# Editing a nanobody against a DUF4279 protein

A leucine on one strand of the target marks the spot where the nanobody's CDR1 and CDR3 loops meet, with charged and aromatic side chains in the surrounding site. The target is a DUF4279 domain-containing protein from Xanthomonadaceae, possibly just one domain of it.

Target sequence: MSSSVCYASLAIYAKHDREAEIVDLLGSAPSLAGERRGTFSCIYSTRDVLEHASVEEHVQYLQEKFSDSTQALTRLSDEGCEIRVWIYFGVAQVNRAFVLQDGFIKWLSLFNADVCVDAWVELES

Starting nanobody: QVQLQESGGGLVQPGGSLRLSCAASGSTSNLANAGWYRQTPGNQRELVATISRSRITNYADSLKGRFTISRENAENTVYLQMNSLKPEDTAIYYCKYAALKNPHDFDDYWGQGTQVTVSS

Nothing here is measured in a lab: every structure and outcome is a computed prediction. Numbering runs sequentially along each chain and follows no antibody scheme.

That leucine is the target's Leu32. Each step edits the binder and compares the variant with the parent sequence, the best design up to that point.

## Phe106→Lys

Does Phe106→Lys in CDR3 help or harm predicted binding?

Result: It harms. The binder's phenylalanine lies against the target's Ser31, Leu32, Ile43, Ser45 and Arg47. With lysine, the complex cannot be modelled with confidence. A flexible, positive chain probably suits this partly greasy patch poorly, especially beside an arginine. Phe106 stays.

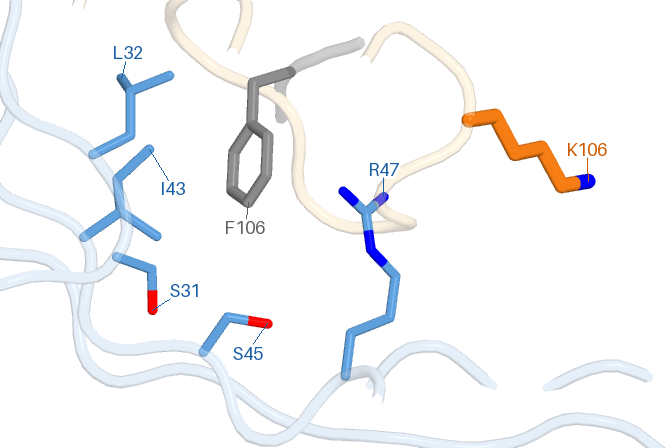
Phe106→Lys laid onto the parent's pose near target Leu32, Ile43 and Arg47, with the old side chain gray, the new one orange and target residues blue. Dashes in these pictures mark polar contacts in a single prediction; the description keeps to bonds found in a majority of the models.

## Phe106→Trp

Is the Phe106→Trp variant predicted to be a stronger or weaker binder than the parent sequence?

Result: Much stronger. Tryptophan covers most of the same patch, though not the target's Ile43, and adds a backbone hydrogen bond with target Arg47. The binder's Pro103 also gains contact with target Tyr13. The broader ring may seat the whole loop better. Trp106 is carried forward.

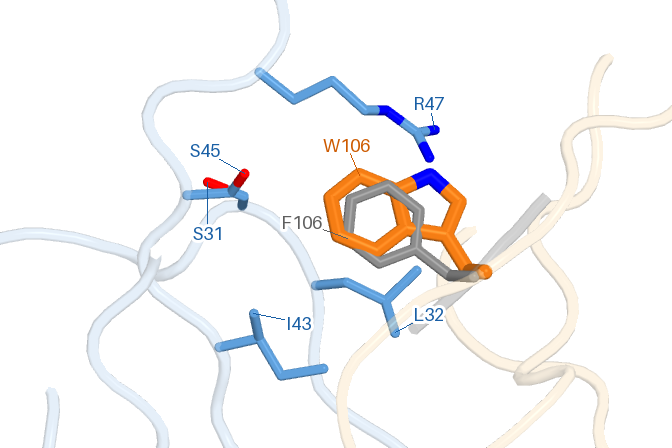
Phe106→Trp beside target Ser31, Leu32, Ser45 and Arg47.

## His104→Lys

Would the His104→Lys variant be preferred over the parent sequence for engaging the target?

Result: No, the parent is predicted to bind far better. This CDR3 histidine rests on the target's Trp86 and Tyr88 and hydrogen-bonds to its Asp118. Lysine keeps the aromatic contacts and forms a salt bridge with Asp118, but the binder's Pro103 and Asp105 lose contacts with target Ser41 and Tyr88, respectively. The new charge pair apparently cannot replace the fit of a compact ring.

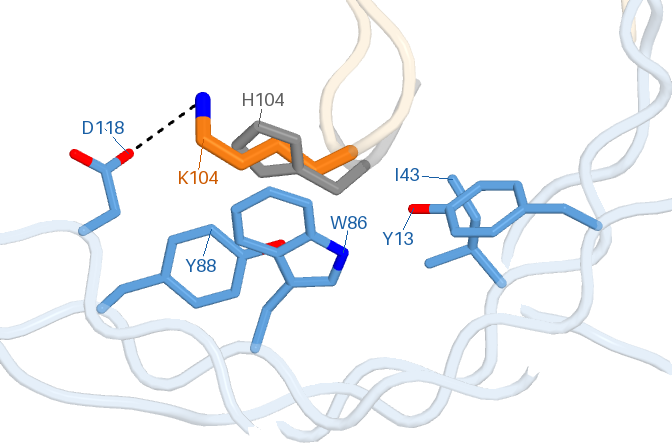
His104→Lys among target Trp86, Tyr88 and Asp118.

## Asp108→Met

Does Asp108→Met in CDR3 help or harm the modelled binding?

Result: It harms. The binder's aspartate forms a salt bridge with target Arg47, whereas uncharged methionine finds no lasting partner. The missing charge pair is the likely cost, and Asp108 remains.

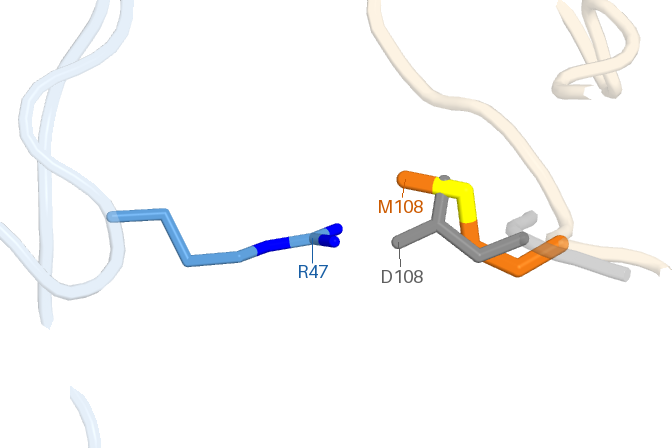
Asp108→Met beside target Arg47.

## Ala98→Lys, Leu100→Arg and Lys101→Gly

With Ala98→Lys, Leu100→Arg and Lys101→Gly together in CDR3, is the expected binding stronger or weaker?

Result: Much weaker. In the parent, Leu100 lies along the target's Leu32, Gly34, Glu35 and Arg36, while Ala98 and Lys101 only graze target Leu32 and Arg36, respectively. The variant has no reliable pose. Long positive chains may sit badly here, and glycine may loosen the loop, but the blame cannot be divided among the edits.

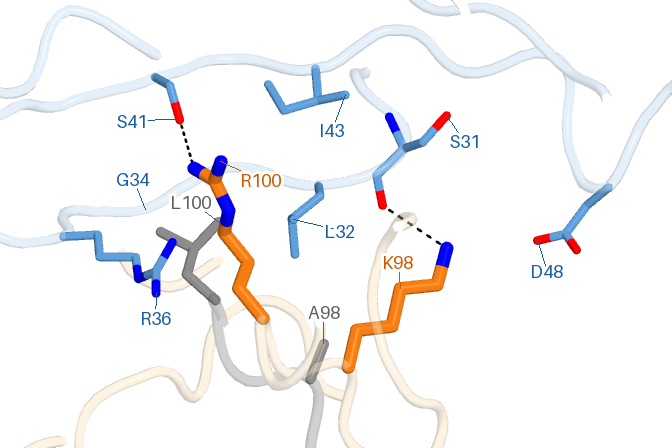
Leu100→Arg and Ala98→Lys near target Leu32, Gly34 and Arg36.

## Asn102→His, His104→Tyr and Asp105→Asn

Would a CDR3 with Asn102→His, His104→Tyr and Asp105→Asn be preferred over the parent's?

Result: No, the two are predicted to bind about equally. His102 settles against target Arg36, which the asparagine only brushed. Tyr104 keeps the hydrogen bond to target Asp118 and reaches target Tyr7, but leaves target Tyr88. Asn105 trades a salt bridge with target Arg47 for a hydrogen bond. Gains and losses may cancel, and the parent sequence stands.

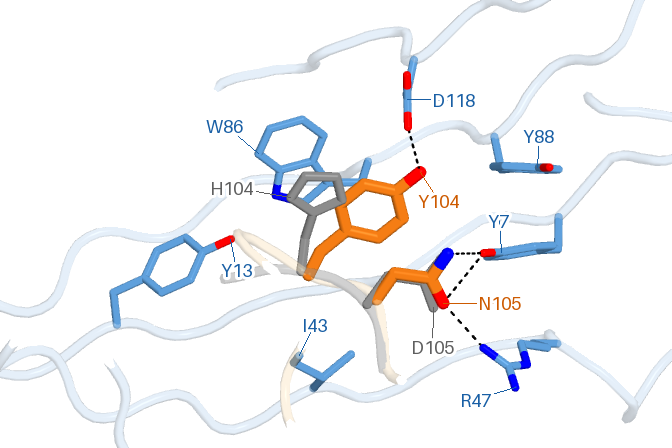
His104→Tyr and Asp105→Asn near target Tyr7, Arg47, Tyr88 and Asp118.

## Ser29→Ile, Ala32→Trp and Ser54→Glu

Do Ser29→Ile and Ala32→Trp in CDR1, with Ser54→Glu in CDR2, help or harm predicted binding?

Result: They harm it greatly. The parent's Ser29 skims target Glu35, its Ala32 touches target Leu32, and its Ser54 hydrogen-bonds to target Asp17 and Glu19. No dependable pose emerges for the variant. Crowding by tryptophan and repulsion between acids are both plausible, though neither is tested separately.

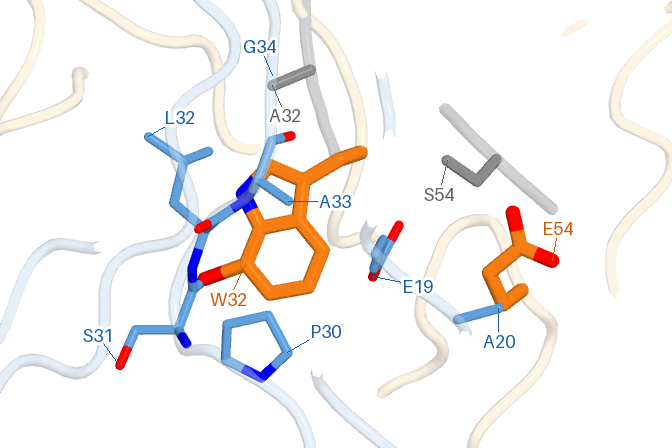
Ala32→Trp and Ser54→Glu near target Glu19 and Leu32.

## Leu100→Glu

Is the Leu100→Glu variant expected to bind more strongly or more weakly than the parent sequence?

Result: Far more weakly. Leucine's contacts along the target strand from Leu32 to Arg36 give way to an uncertain pose. Although target Arg36 could pair with an acid, target Glu35 is also close, and this spot probably favors a nonpolar surface. Leu100 stays.

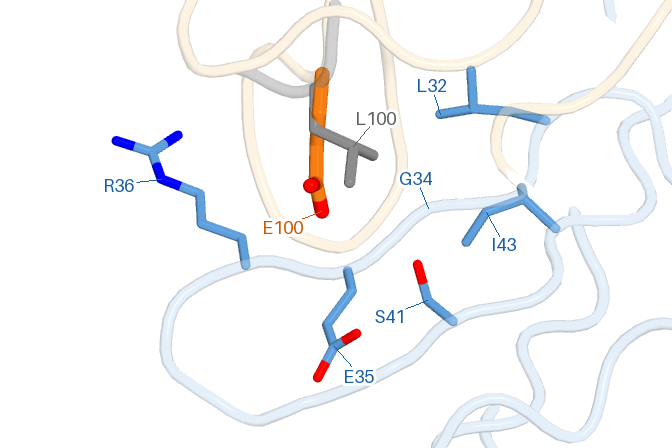
Leu100→Glu beside target Leu32, Glu35 and Arg36.

## Ser52→Ala

Would the Ser52→Ala variant be preferred for engaging the target?

Result: No, the prediction favors the parent. This CDR2 serine hydrogen-bonds to Glu19 on a target helix. Alanine lacks the hydroxyl and hardly reaches that residue, and the binder's Ser54 also loses its bond to target Asp17. The two serines seem to support each other.

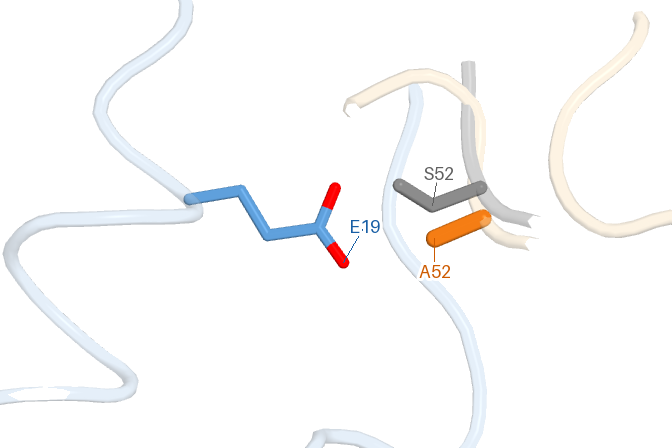
Ser52→Ala beside target Glu19.

## Pro103→Thr

Does Pro103→Thr in CDR3 help or harm the computed binding?

Result: It helps. Threonine keeps proline's packing and backbone hydrogen bond with target Tyr13, but drops a backbone bond with target Ser41. The binder's His104 gains packing against target Asp118, while its Asp105 leaves target Tyr88. These exchanges do not clearly explain the gain, though removing proline's rigid ring may let the loop relax. Thr103 joins the parent sequence.

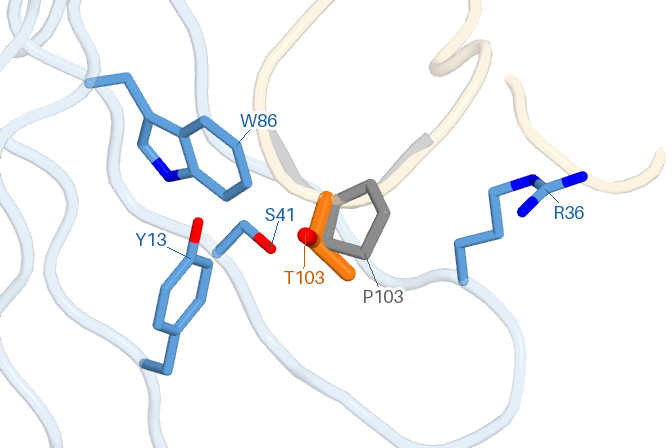
Pro103→Thr near target Tyr13 and Ser41.

## His104→Tyr

Is the variant with His104→Tyr alone predicted to be stronger or weaker than the parent sequence?

Result: Weaker. Tyrosine still meets the target's Trp86 and Asp118, but loses histidine's packing and backbone hydrogen bond with target Tyr88. The binder's Asp105 picks up target Tyr7, while its Trp106 slips off target Ile43. The longer ring probably shifts the loop, so His104 remains.

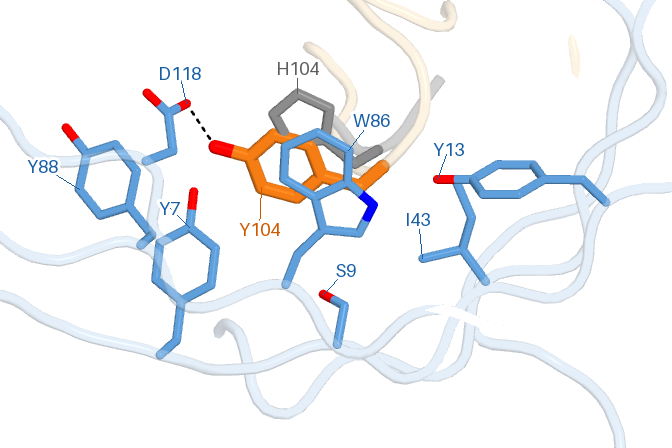
His104→Tyr among target Tyr7, Trp86, Tyr88 and Asp118.

## Asn58→Val, Leu100→Trp and Asp105→Arg

Would a variant with Asn58→Val in CDR2, plus Leu100→Trp and Asp105→Arg in CDR3, be preferred over the parent?

Result: Yes, it is predicted to bind better. Trp100 keeps leucine's contacts with target Leu32, Gly34 and Arg36, leaves Glu35, and spreads onto Ala33, Ser41 and Ile43. Position 105 changes partners: aspartate pairs with target Arg47, whereas arginine pairs with target Asp118 and lies against target Tyr88 and Trp120. Val58 just brushes target Ala29, where asparagine has no steady contact. The CDR3 edits look the likelier contributors, but none is isolated. All three are carried forward.

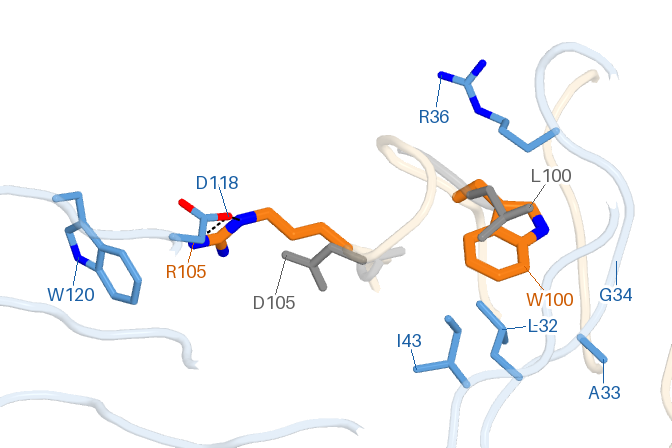
Leu100→Trp and Asp105→Arg near target Leu32, Ile43, Asp118 and Trp120.

## Ser54→Phe

Does Ser54→Phe help or harm predicted binding?

Result: It harms, by a wide margin. Serine's hydrogen bonds to the target's Asp17 and Glu19 disappear, and the ring makes only glancing contact with target Glu19 and Glu35. In CDR3, Lys101 loses its backbone bond with target Arg36. A bulky nonpolar group seems a poor match for this acidic corner.

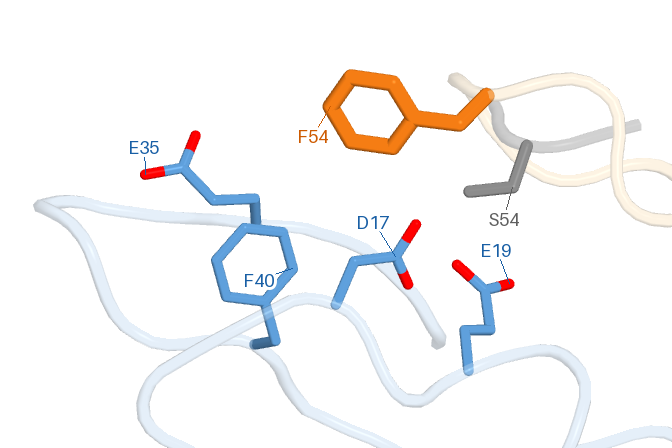
Ser54→Phe near target Asp17, Glu19 and Glu35.

## Ser52→Asp

Is the Ser52→Asp variant modelled as a stronger or weaker binder than the parent sequence?

Result: Much weaker. A negative charge now faces target Glu19 in place of a hydrogen-bonding hydroxyl, and the binder's Asn33 loses its bond to the backbone of target Ala33. Repulsion probably adds to the cost of the missing hydroxyl.

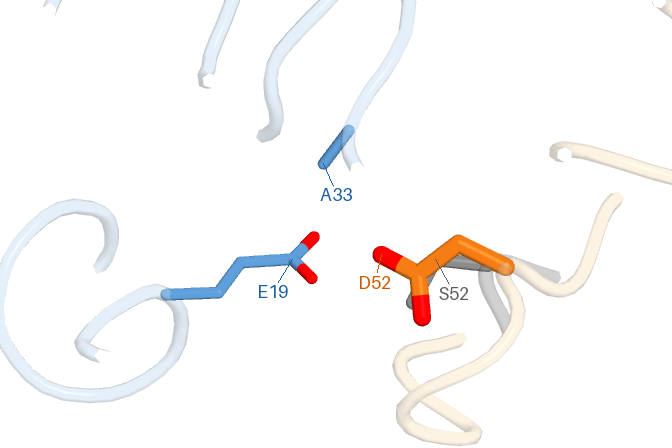
Ser52→Asp with target Glu19 and Ala33.

## Ser52→Thr

Would the Ser52→Thr variant be preferred over the parent sequence?

Result: No, the parent is expected to bind better. Threonine preserves the hydrogen bond to target Glu19 and adds packing against it, as does the binder's Ser54. The contacts do not account for the decline, though the extra methyl may strain a close fit. Ser52 stays.

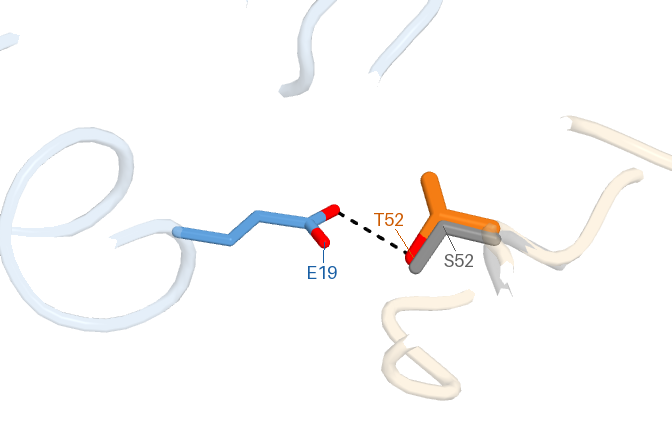
Ser52→Thr beside target Glu19.

## Trp100→Lys

Does Trp100→Lys help or harm the expected binding?

Result: It harms. Lysine follows the target strand from Leu32 to Arg36 and hydrogen-bonds to target Ser41, but gives up tryptophan's packing on target Ala33 and Ile43. A new bond between the binder's Asn30 and target Arg36 does not make up the difference. Broad nonpolar coverage appears to matter more, and Trp100 remains.

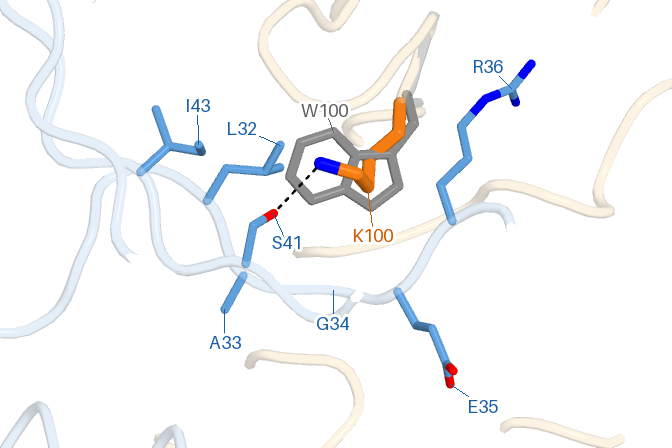
Trp100→Lys near target Leu32, Ala33, Ser41 and Ile43.

## Trp106→Phe

Is the Trp106→Phe variant predicted to be stronger or weaker than the parent sequence?

Result: Much weaker. Phenylalanine touches the same target residues plus Ser31, and even keeps the backbone bond with target Arg47. The losses lie elsewhere: the binder's Ser54, Trp100 and Lys101 let go of target Glu19, Ala33 and Arg36, respectively. This suggests that tryptophan's size helps position the whole nanobody, so it stays.

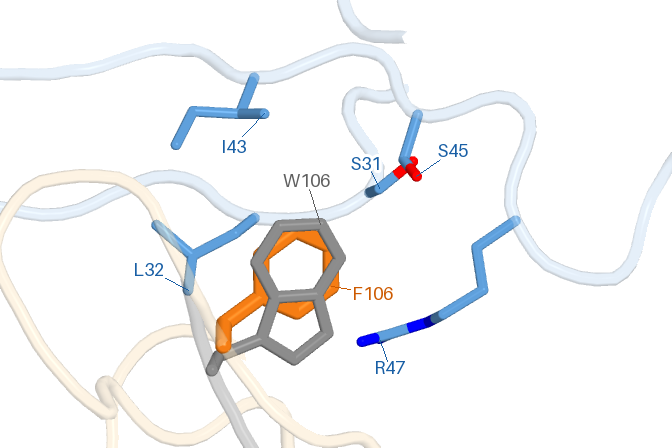
Trp106→Phe beside target Leu32, Ile43, Ser45 and Arg47.

## Ser54→Pro

Would the Ser54→Pro variant be preferred for engaging the target?

Result: No, the parent's predicted binding is far better. Proline rests against target Asp17 but cannot donate serine's hydrogen bonds to that residue or to Glu19. The binder's Lys101 also loses its backbone bond with target Arg36. As with phenylalanine, the missing hydroxyl is a likely cause, and Ser54 remains.

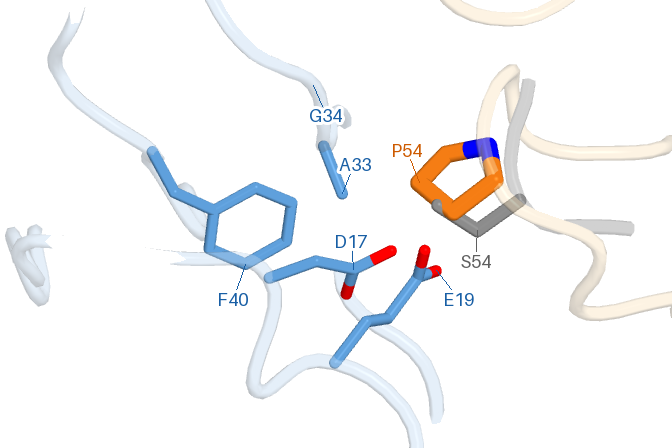
Ser54→Pro near target Asp17 and Glu19.

## The resulting design

The best design carries Asn58→Val, Leu100→Trp, Pro103→Thr, Asp105→Arg and Phe106→Trp. It is predicted to bind far better than the starting nanobody, with a confidently modelled interface.

Final sequence: QVQLQESGGGLVQPGGSLRLSCAASGSTSNLANAGWYRQTPGNQRELVATISRSRITVYADSLKGRFTISRENAENTVYLQMNSLKPEDTAIYYCKYAAWKNTHRWDDYWGQGTQVTVSS

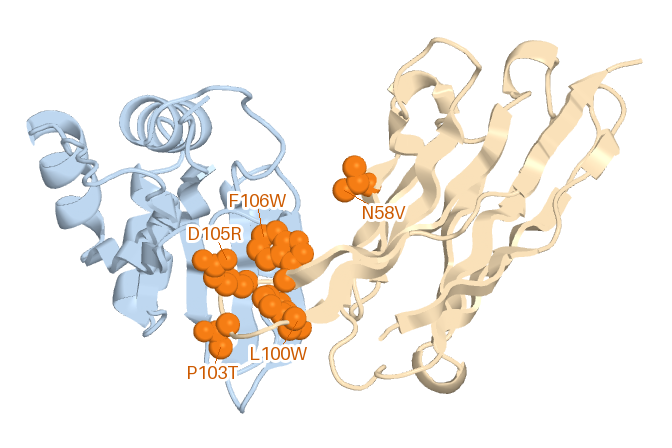
The whole final complex, with the target pale blue, the binder pale orange and side chains that differ from the start as orange spheres.

## What does this target want from a binder?

The predictions favor broad aromatic cover around the target's Leu32 and Ile43. Tryptophan at binder position 106 has the clearest support, outdoing phenylalanine in two backgrounds. Tryptophan at 100 beats lysine, although its advantage over leucine is seen only alongside other edits. The binder's Ala32 and Asn33 also meet target Leu32 from CDR1.

Around that core, the models favor specific polar partners. Serines at binder positions 52 and 54 suit the target's acidic Asp17 and Glu19. Threonine at 103 suits target Tyr13, histidine at 104 fits among target Trp86, Tyr88 and Asp118, and aspartate at 108 pairs with target Arg47. Arginine at 105 reaches target Asp118, though its separate contribution is unknown.

The predictions argue against charged side chains at binder positions 100 and 106, lysine or a lone tyrosine edit at 104, and losing the acid at 108. They also disfavor every tested replacement of the two CDR2 serines, even threonine at 52. An extra contact or salt bridge is no guarantee of better predicted binding, so each edit is best judged by how the whole interface responds.